Designing a minibinder against peptidyl-tRNA hydrolase

The target is peptidyl-tRNA hydrolase from Basidiomycota.

Target sequence: MADGTASTSTSTSTPAPSTEQQPLVMQIIVDRELVKQPGWTRGPLMAQSAHAALAACHISSTSPNTTAYLGPENLAHMHKIVLQTPSDNGKTTLTALSERLAQARKEWEATREGEEVPLHYLWIEQPENIPTCLALAPNRKPPAVKKILNKCSLLRD

Starting binder sequence: SKELEELIEETKNIKDKAEAVLENAEETHERIPSKKYPRIYKELEAAIRELKEMLRTGDFTEEDVERMMDRVGDIRDEYINAKIRGPDN

In silico complex, binder last:
């Protein structure tokens, strides 16, 4: 508390917003093959994405990213990107993506250095017991996430 | 005979990956408004042309496919970020 004349100064002002800081986004990944099936129409698919996104926010409640994403100043934005699994004859599944994301999170947790690799939630729909949708908790797309999600494409329609 | 079957399957897998990257690029291209983001749109068209040429000639490696996957992903990320922040000017 006592400071003398210390020029600790920090002179600084609040830093200006940086164009280099990545925006907070949630990524939602849907199974490309599931969306083609007749029983999986738009309503049920929308519910799957809501399940996954809510669960991802719930399990990440201690993350500053989730707090900021859900904060009152961001309620009008809450950007989400909806992707689909790649067109590779089912070789890259939601479960496989979840495993890679979990490994990347585990590696980040070991040091907690750099941008947070988010938790995620893989929604398993009952009674069918089918992985339908995966949502990442709010994040600024750390390199490990970017690398994993480069395989996916934007969902059309 | 077994070794030949594995080589054929591996070659098919690499081609399938390249086709998936091209489909990713085309799906992304459909989402980008060319009037608002003309530079990003043109960058993606160049990537699509390269992917189509790779597939036409068949003369590419898995490393080429990975490079193009990263390039398409970078362009997609550039578009997403520009959309969130608004176009320059």
């Amino acid at each position: 508390m006592a400071d003398g004349t210390a020029s600790t100064s920090t002179s600084t002002s609040t830093p200006a917003p940086s164009t280099e800081q990545q925006p907070l986004v949630m990524q939602i990944i849907v199974d490309r093959e599931l969306v083609k099936q007749p029983g999986w129409t738009r309503g049920p698919l929308m519910a799957q994405s809501a399940h996954a996104a809510l669960a991802a926010c719930h399990i990440s409640s201690t993350s500053p990213n989730t707090t900021a994403y859900l904060g009152p100043e961001n309620l009008a934005h809450m950007h989400k990107i909806v992707l689909q699994t790649p067109s590779d004859n089912g070789k890259t599944t939601l479960t496989a993506l979840s495993e890679r994301l979990a490994q990347a999170r585990k590696e980040w947790e070991a040091t907690r250095e750099g941008e947070e690799v988010p938790l995620h939630y893989l929604w398993i729909e009952q009674p069918e017991n089918i992985p339908t949708c995966l949502a990442l908790a709010p994040n600024r797309k750390p390199p490990a996430v970017k690398k994993i999600l480069n395989k996916c494409s934007l969902l059309r329609d | 005979s077994k070794e030949l079957e594995e080589l054929i399957e591996e070659t098919k897998n690499i081609k399938d990956k390249a086709e998936a990257v091209l489909e990713n690029a085309e799906e992304t291209h459909e989402r980008i408004p060319s009037k608002k983001y003309p530079r990003i749109y043109k960058e993606l068209e160049a990537a699509i042309r390269e992917l189509k040429e790779m597939l036409r000639t068949g003369d590419f490696t898995e490393e080429d496919v990975e490079r193009m996957m990263d390039r398409v992903g970078d362009i997609r990320d550039e578009y997403i970020n520009a959309k969130i922040r608004g176009p320059d000017n």

All structures and binding effects described here come from computation, and none has been measured.

Round 1 gives the E30Q, I80V variant, with no predicted gain or loss in binding. In the binder's first helix, E30 forms a salt bridge with target R156, whereas the neutral Q30 only grazes it. In the third helix, V80 rests against target I81 as the larger isoleucine does, and binder R76 picks up a contact with target L83. The salt bridge appears dispensable, and the starting design remains the baseline.

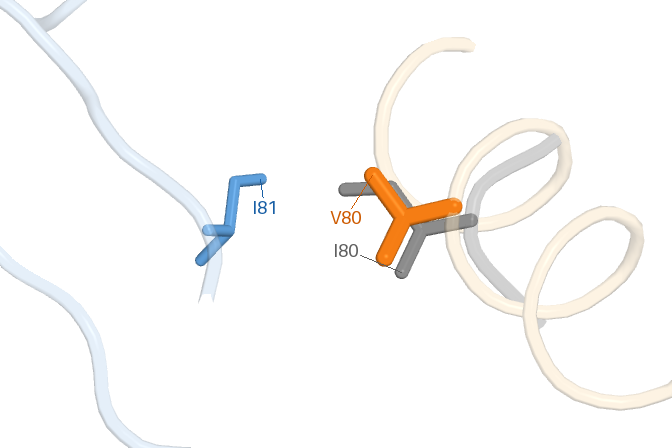
I80V beside target I81, with the old side chain in gray, the new one in orange and target residues in blue. These views use one predicted model apiece and draw its polar contacts as dashes; the text goes by what most predictions agree on, which may be fewer bonds.

In round 2, applying E30D and D77W to the baseline is predicted to be binding-neutral. The shorter D30 loses steady contact with the target. In the third helix, D77 forms salt bridges with target K141 and K146, while W77 lies against those lysines and L149 and hydrogen bonds to N150. Lysine has a long hydrocarbon stem, so ring packing may make up for the lost charge pairing. Neither mutation is kept.

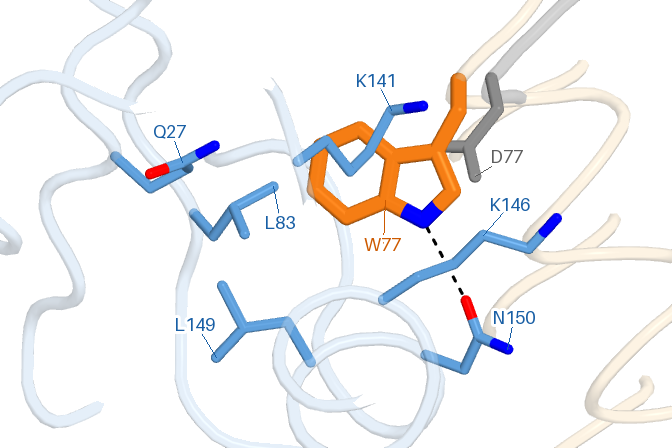
D77W with target K141, K146, L149 and N150.

After R76H in round 3, the binder is predicted to hold the target far more loosely than the baseline does. R76, in the third helix, hydrogen bonds to the backbone of target L149 and C152 and lies against L154, despite the nearby positive charge of K141. The variant has no reliably modelled binding position. Histidine probably lacks the reach and the spread of hydrogen-bond donors that let arginine engage this backbone, and R76 stays.

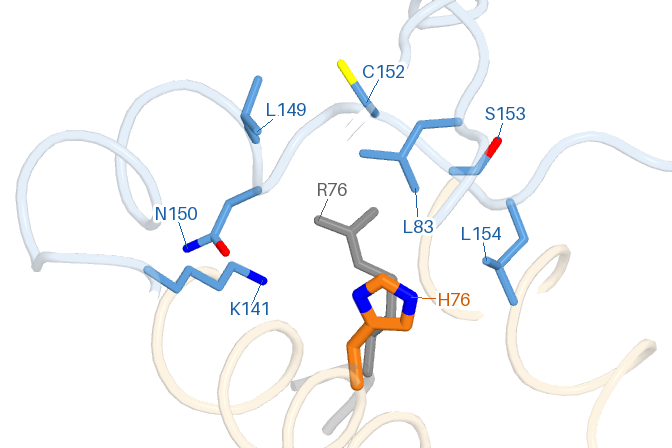
R76H with target L149, C152, L154 and their neighbors.

Round 4 sets the M69R, R76Q variant against the baseline, and the variant is expected to bind more weakly. Q76 only brushes target L83 and C152 through L154, without arginine's backbone hydrogen bonds. Earlier in the same helix, M69 touches target N150 and K151, but R69 retains only N150, perhaps because the lysine repels it. Either mutation could be responsible, and both are discarded.

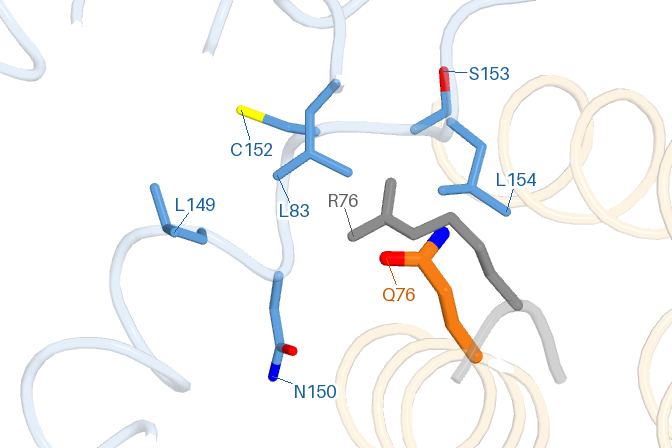
R76Q with target L83, L149, C152, S153 and L154.

The E23Q, D77A variant of round 5 is predicted to bind far worse and is dropped. In the baseline, E23 of the first helix forms a salt bridge with target R32 and a hydrogen bond with S87, while D77 pairs with target K141 and K146. Both charges disappear, and no dependable complex emerges. Unlike tryptophan, alanine offers little packing in exchange, although the loss could equally arise at position 23.

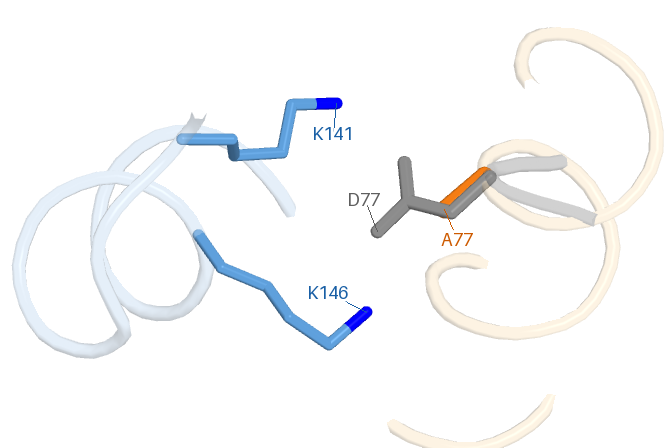
D77A near target K141 and K146, with the variant laid onto the earlier design's pose.

In round 6, M69Y with D74T strongly disfavors modelled binding. Tyrosine puts a rigid ring where flexible methionine meets target N150 and K151, and threonine removes the charge that pairs binder D74, also in the third helix, with target K146. The variant cannot be placed on the target with confidence, so crowding and lost attraction both remain possible causes. The baseline is unchanged.

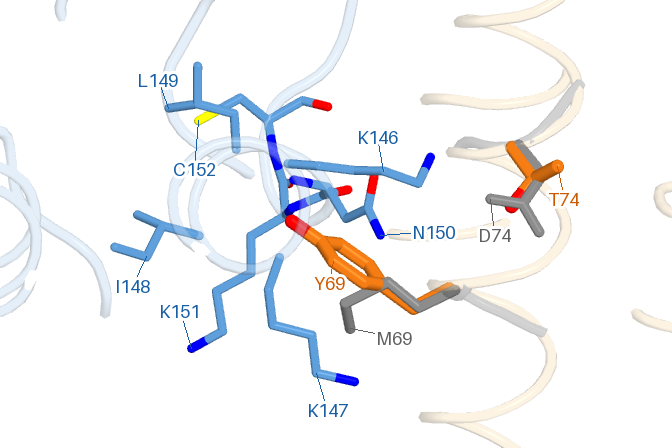
M69Y and D74T near target K146, N150 and K151, with the variant laid onto the earlier design's pose.

With Y79W in round 7, the binder is expected to grip the target more tightly than the baseline does. Y79, in the third helix, makes no lasting contact with the target, but W79 reaches target L154, while binder R31 loses its own contact with that leucine. The larger ring plausibly covers this nonpolar side chain better. The variant becomes the baseline.

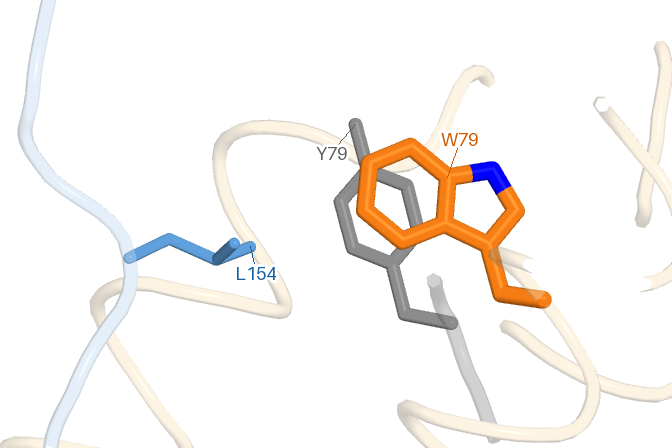
Y79W beside target L154.

Round 8 compares the T11A, E27I variant with this baseline, and its predicted binding is far tighter. Both positions are in the first helix, and residue 11 has no steady target contact in either form. E27 forms a salt bridge with target R32 and a hydrogen bond with S153, whereas I27 nestles against L154 and R156. Nearby, binder E23 and the backbone of N24 gain hydrogen bonds to target S153, while E23 lets go of S87 and N24 of the N150 and C152 backbone. Hydrophobic packing around L154 is the likeliest explanation, though an indirect effect of T11A cannot be excluded. Both mutations are carried forward.

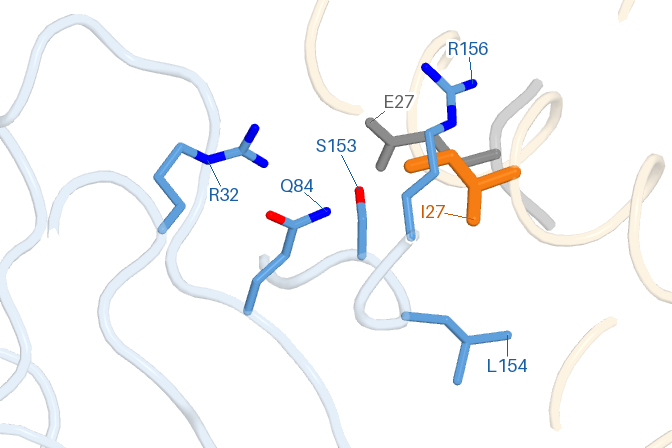
E27I with target R32, S153, L154 and R156.

Round 9 produces the D16L, I84T variant, which is computed to bind far worse and is set aside. In this baseline, D16 of the first helix only skims target S87, N89 and K91, and L16 skims S87 and N89. Late in the third helix, T84 meets target P23 and H79 just as I84 does. Such small contact changes do not explain so large a loss.

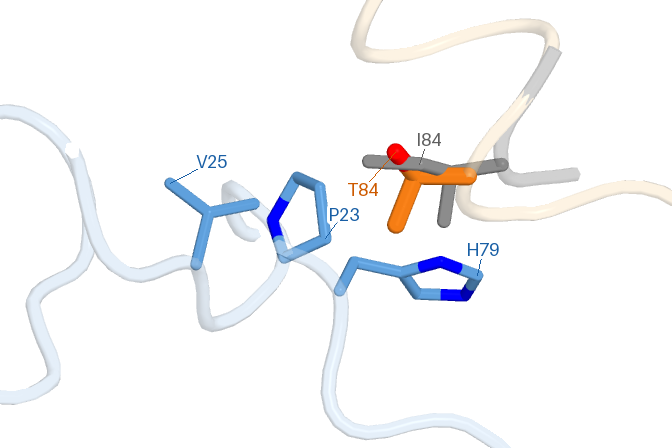
I84T with target P23, V25 and H79.

In round 10, adding A20N and M69E to the baseline favors predicted binding. A20, in the first helix, scarcely reaches target S87 and S153, but N20 fits against P86 and S87 and hydrogen bonds to the backbone of S87 and K151. E69 preserves methionine's contacts with target N150 and K151 and adds a salt bridge to the lysine. Binder N24 regains its bond to the target N150 backbone, while the bonds from E23 and N24 to target S153 lapse. Either new side chain could supply the benefit, and both join the baseline.

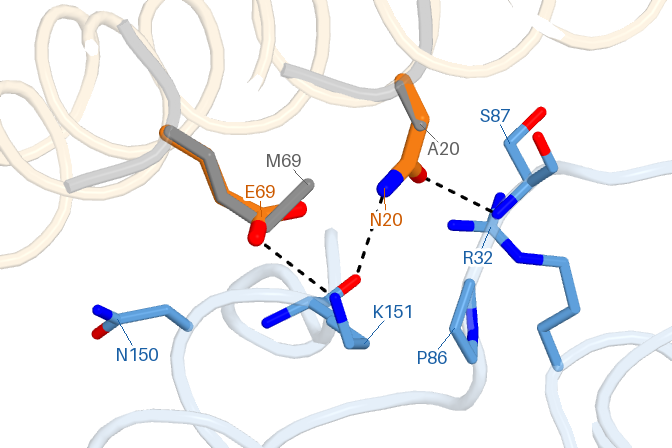
A20N and M69E with target P86, S87, N150 and K151.

After N24Y and N81Q in round 11, the modelled hold on the target is far looser than the baseline's. Binder N24 hydrogen bonds to the backbone of target N150 and touches S153, while binder N81, in the third helix, hydrogen bonds to target Q22 and touches P23. The variant settles into no convincing position. Tyrosine may be too bulky, or the longer glutamine may misplace its amide. Both asparagines stay.

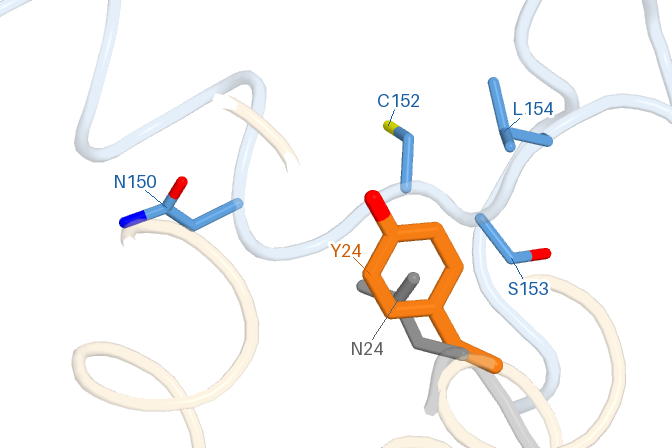
N24Y near target N150, C152, S153 and L154, with the variant laid onto the earlier design's pose.

Round 12 weighs D70Y against the baseline, and the variant is predicted to bind far more weakly. D70, in the third helix, forms a salt bridge with target K147, and with tyrosine there the complex cannot be modelled reliably. This lone mutation shows that the position matters, though not whether lost charge or added bulk does the harm. D70 is retained.

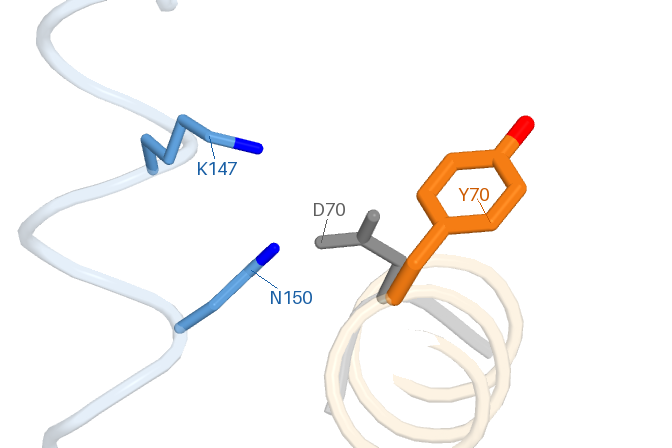
D70Y near target K147 and N150, with the variant laid onto the earlier design's pose.

The N24I, R31E variant of round 13 neither gains nor loses in expected binding. I24 gives up the hydrogen bond to the target N150 backbone and lies along K151, C152 and S153. R31, in the first helix, again touches target L154 in this baseline and bonds to the L155 backbone, while E31 instead forms a salt bridge with R156. Binder E23 also recovers its hydrogen bond to target S153. The exchanges seem to balance, and the baseline stands.

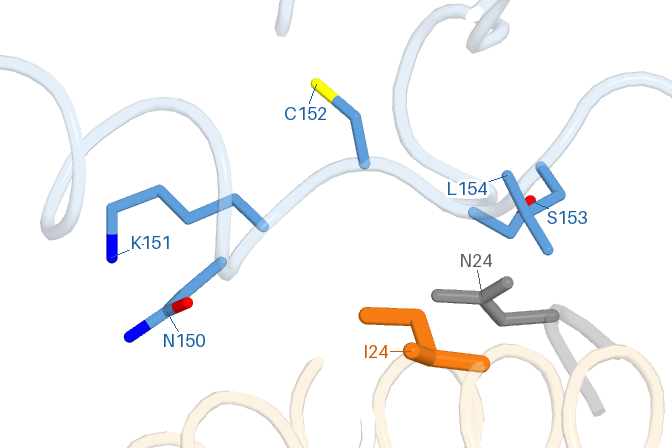
N24I with target N150, K151, C152 and S153.

In round 14, N20S together with G73Q strongly disfavors predicted binding, and neither is adopted. Serine is probably too short to link the backbones of target S87 and K151 as N20 does. G73, in the third helix, sits just within reach of target K146 and N150, where glutamine may not fit. With no trustworthy model of the complex, the two explanations cannot be separated.

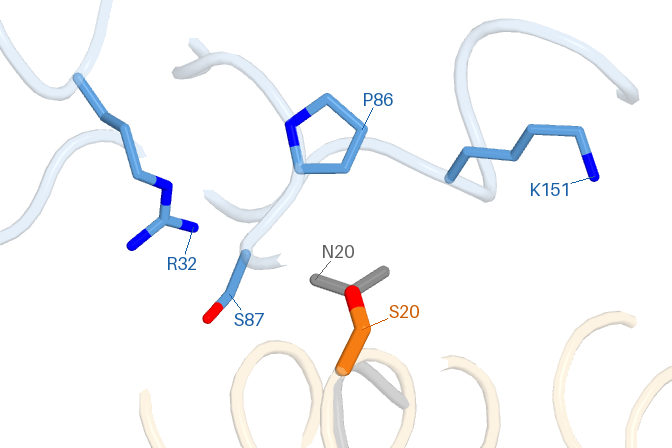
N20S near target P86, S87 and K151, with the variant laid onto the earlier design's pose.

After R76I in round 15, the binder is expected to hold on more loosely than the baseline does. Isoleucine cannot supply arginine's hydrogen bonds to the backbone of target L149 and C152, and it makes no stable target contact at all. The backbone of binder G73 gains a hydrogen bond to target K146, while binder E69 loses its packing against K151. As with histidine and glutamine, a side chain that is too short seems unable to do the job, so R76 remains.

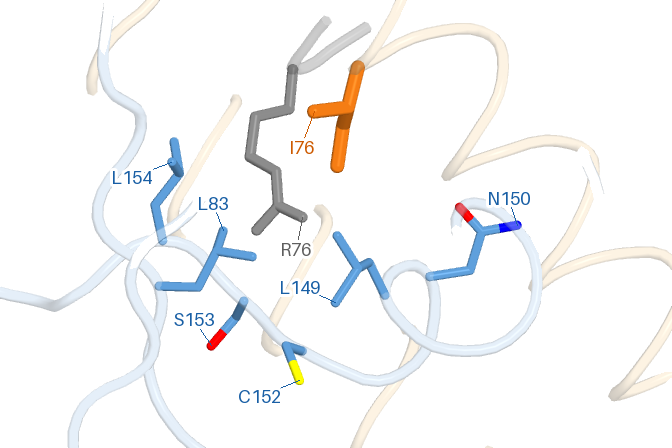
R76I with target L149, C152, L154 and their neighbors.

Round 16 pits the G73L, R85N variant against the baseline, and the variant is computed to bind far more weakly. Leucine adds bulk where glycine approaches target K146 and N150, and asparagine shortens the side chain by which binder R85 hydrogen bonds to the backbone of target Q21. No credible bound arrangement results, and both mutations are rejected. The outcome echoes the G73Q variant and suggests limited room, but each glycine replacement comes with another mutation.

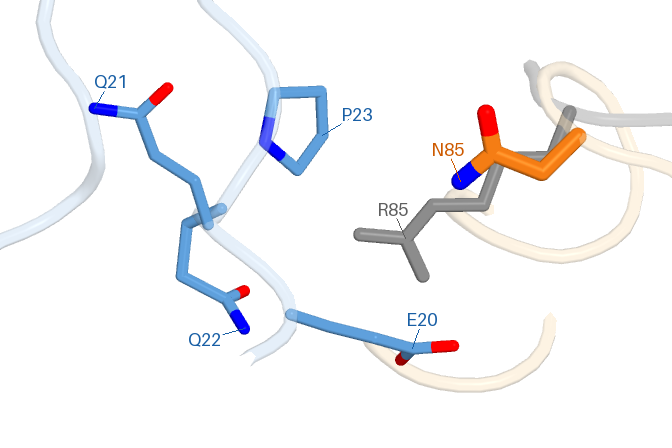
R85N near target E20, Q21, Q22 and P23, with the variant laid onto the earlier design's pose.

The best design is the baseline from round 10, carrying T11A, A20N, E27I, M69E and Y79W. It is predicted to bind far better than the starting design, with a confidently modelled interface, although W79 no longer shows a steady target contact.

Final binder sequence: SKELEELIEEAKNIKDKAENVLENAEITHERIPSKKYPRIYKELEAAIRELKEMLRTGDFTEEDVERMEDRVGDIRDEWINAKIRGPDN

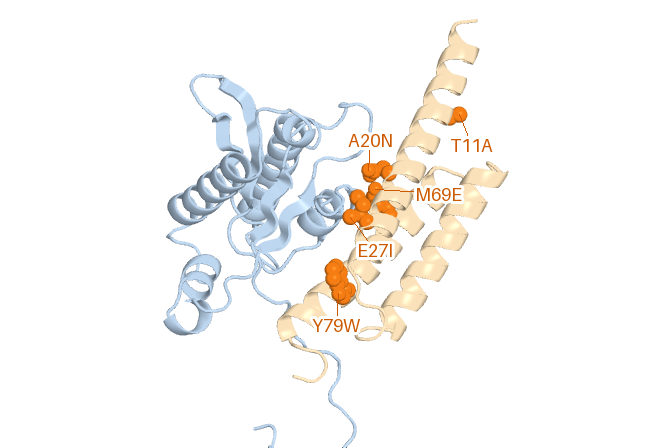
The final complex, with the target in pale blue, the binder in pale orange and the side chains that differ from the start as orange spheres.

For this target, the predictions favor a third helix that presents acidic residues at 69, 70, 74 and 77 to target K151, K147, K146 and K141. The evidence is most direct for D70, while position 77 appears to accept tryptophan too. Among these acids, the predictions favor arginine at 76, long enough to hydrogen bond to the backbone of target L149 and C152. Farther along, binder I80, N81, I84 and R85 meet target I81, H79 and Q21 through P23, though none is tested alone.

The predictions also favor hydrophobic side chains near target L154, with isoleucine at binder position 27 and tryptophan at 79. In the first helix, they support asparagine at 20 to reach target backbone and an acid at 23 facing target R32, while positions 24, 30 and 31 allow some variation. They argue against shortening R76 or putting tyrosine at 70. Less certainly, because the mutations come in pairs, they warn against enlarging G73, placing tyrosine at 24 or 69, combining D16L with I84T, and removing the acids at 23, 74 or 77 without offering other contacts in return.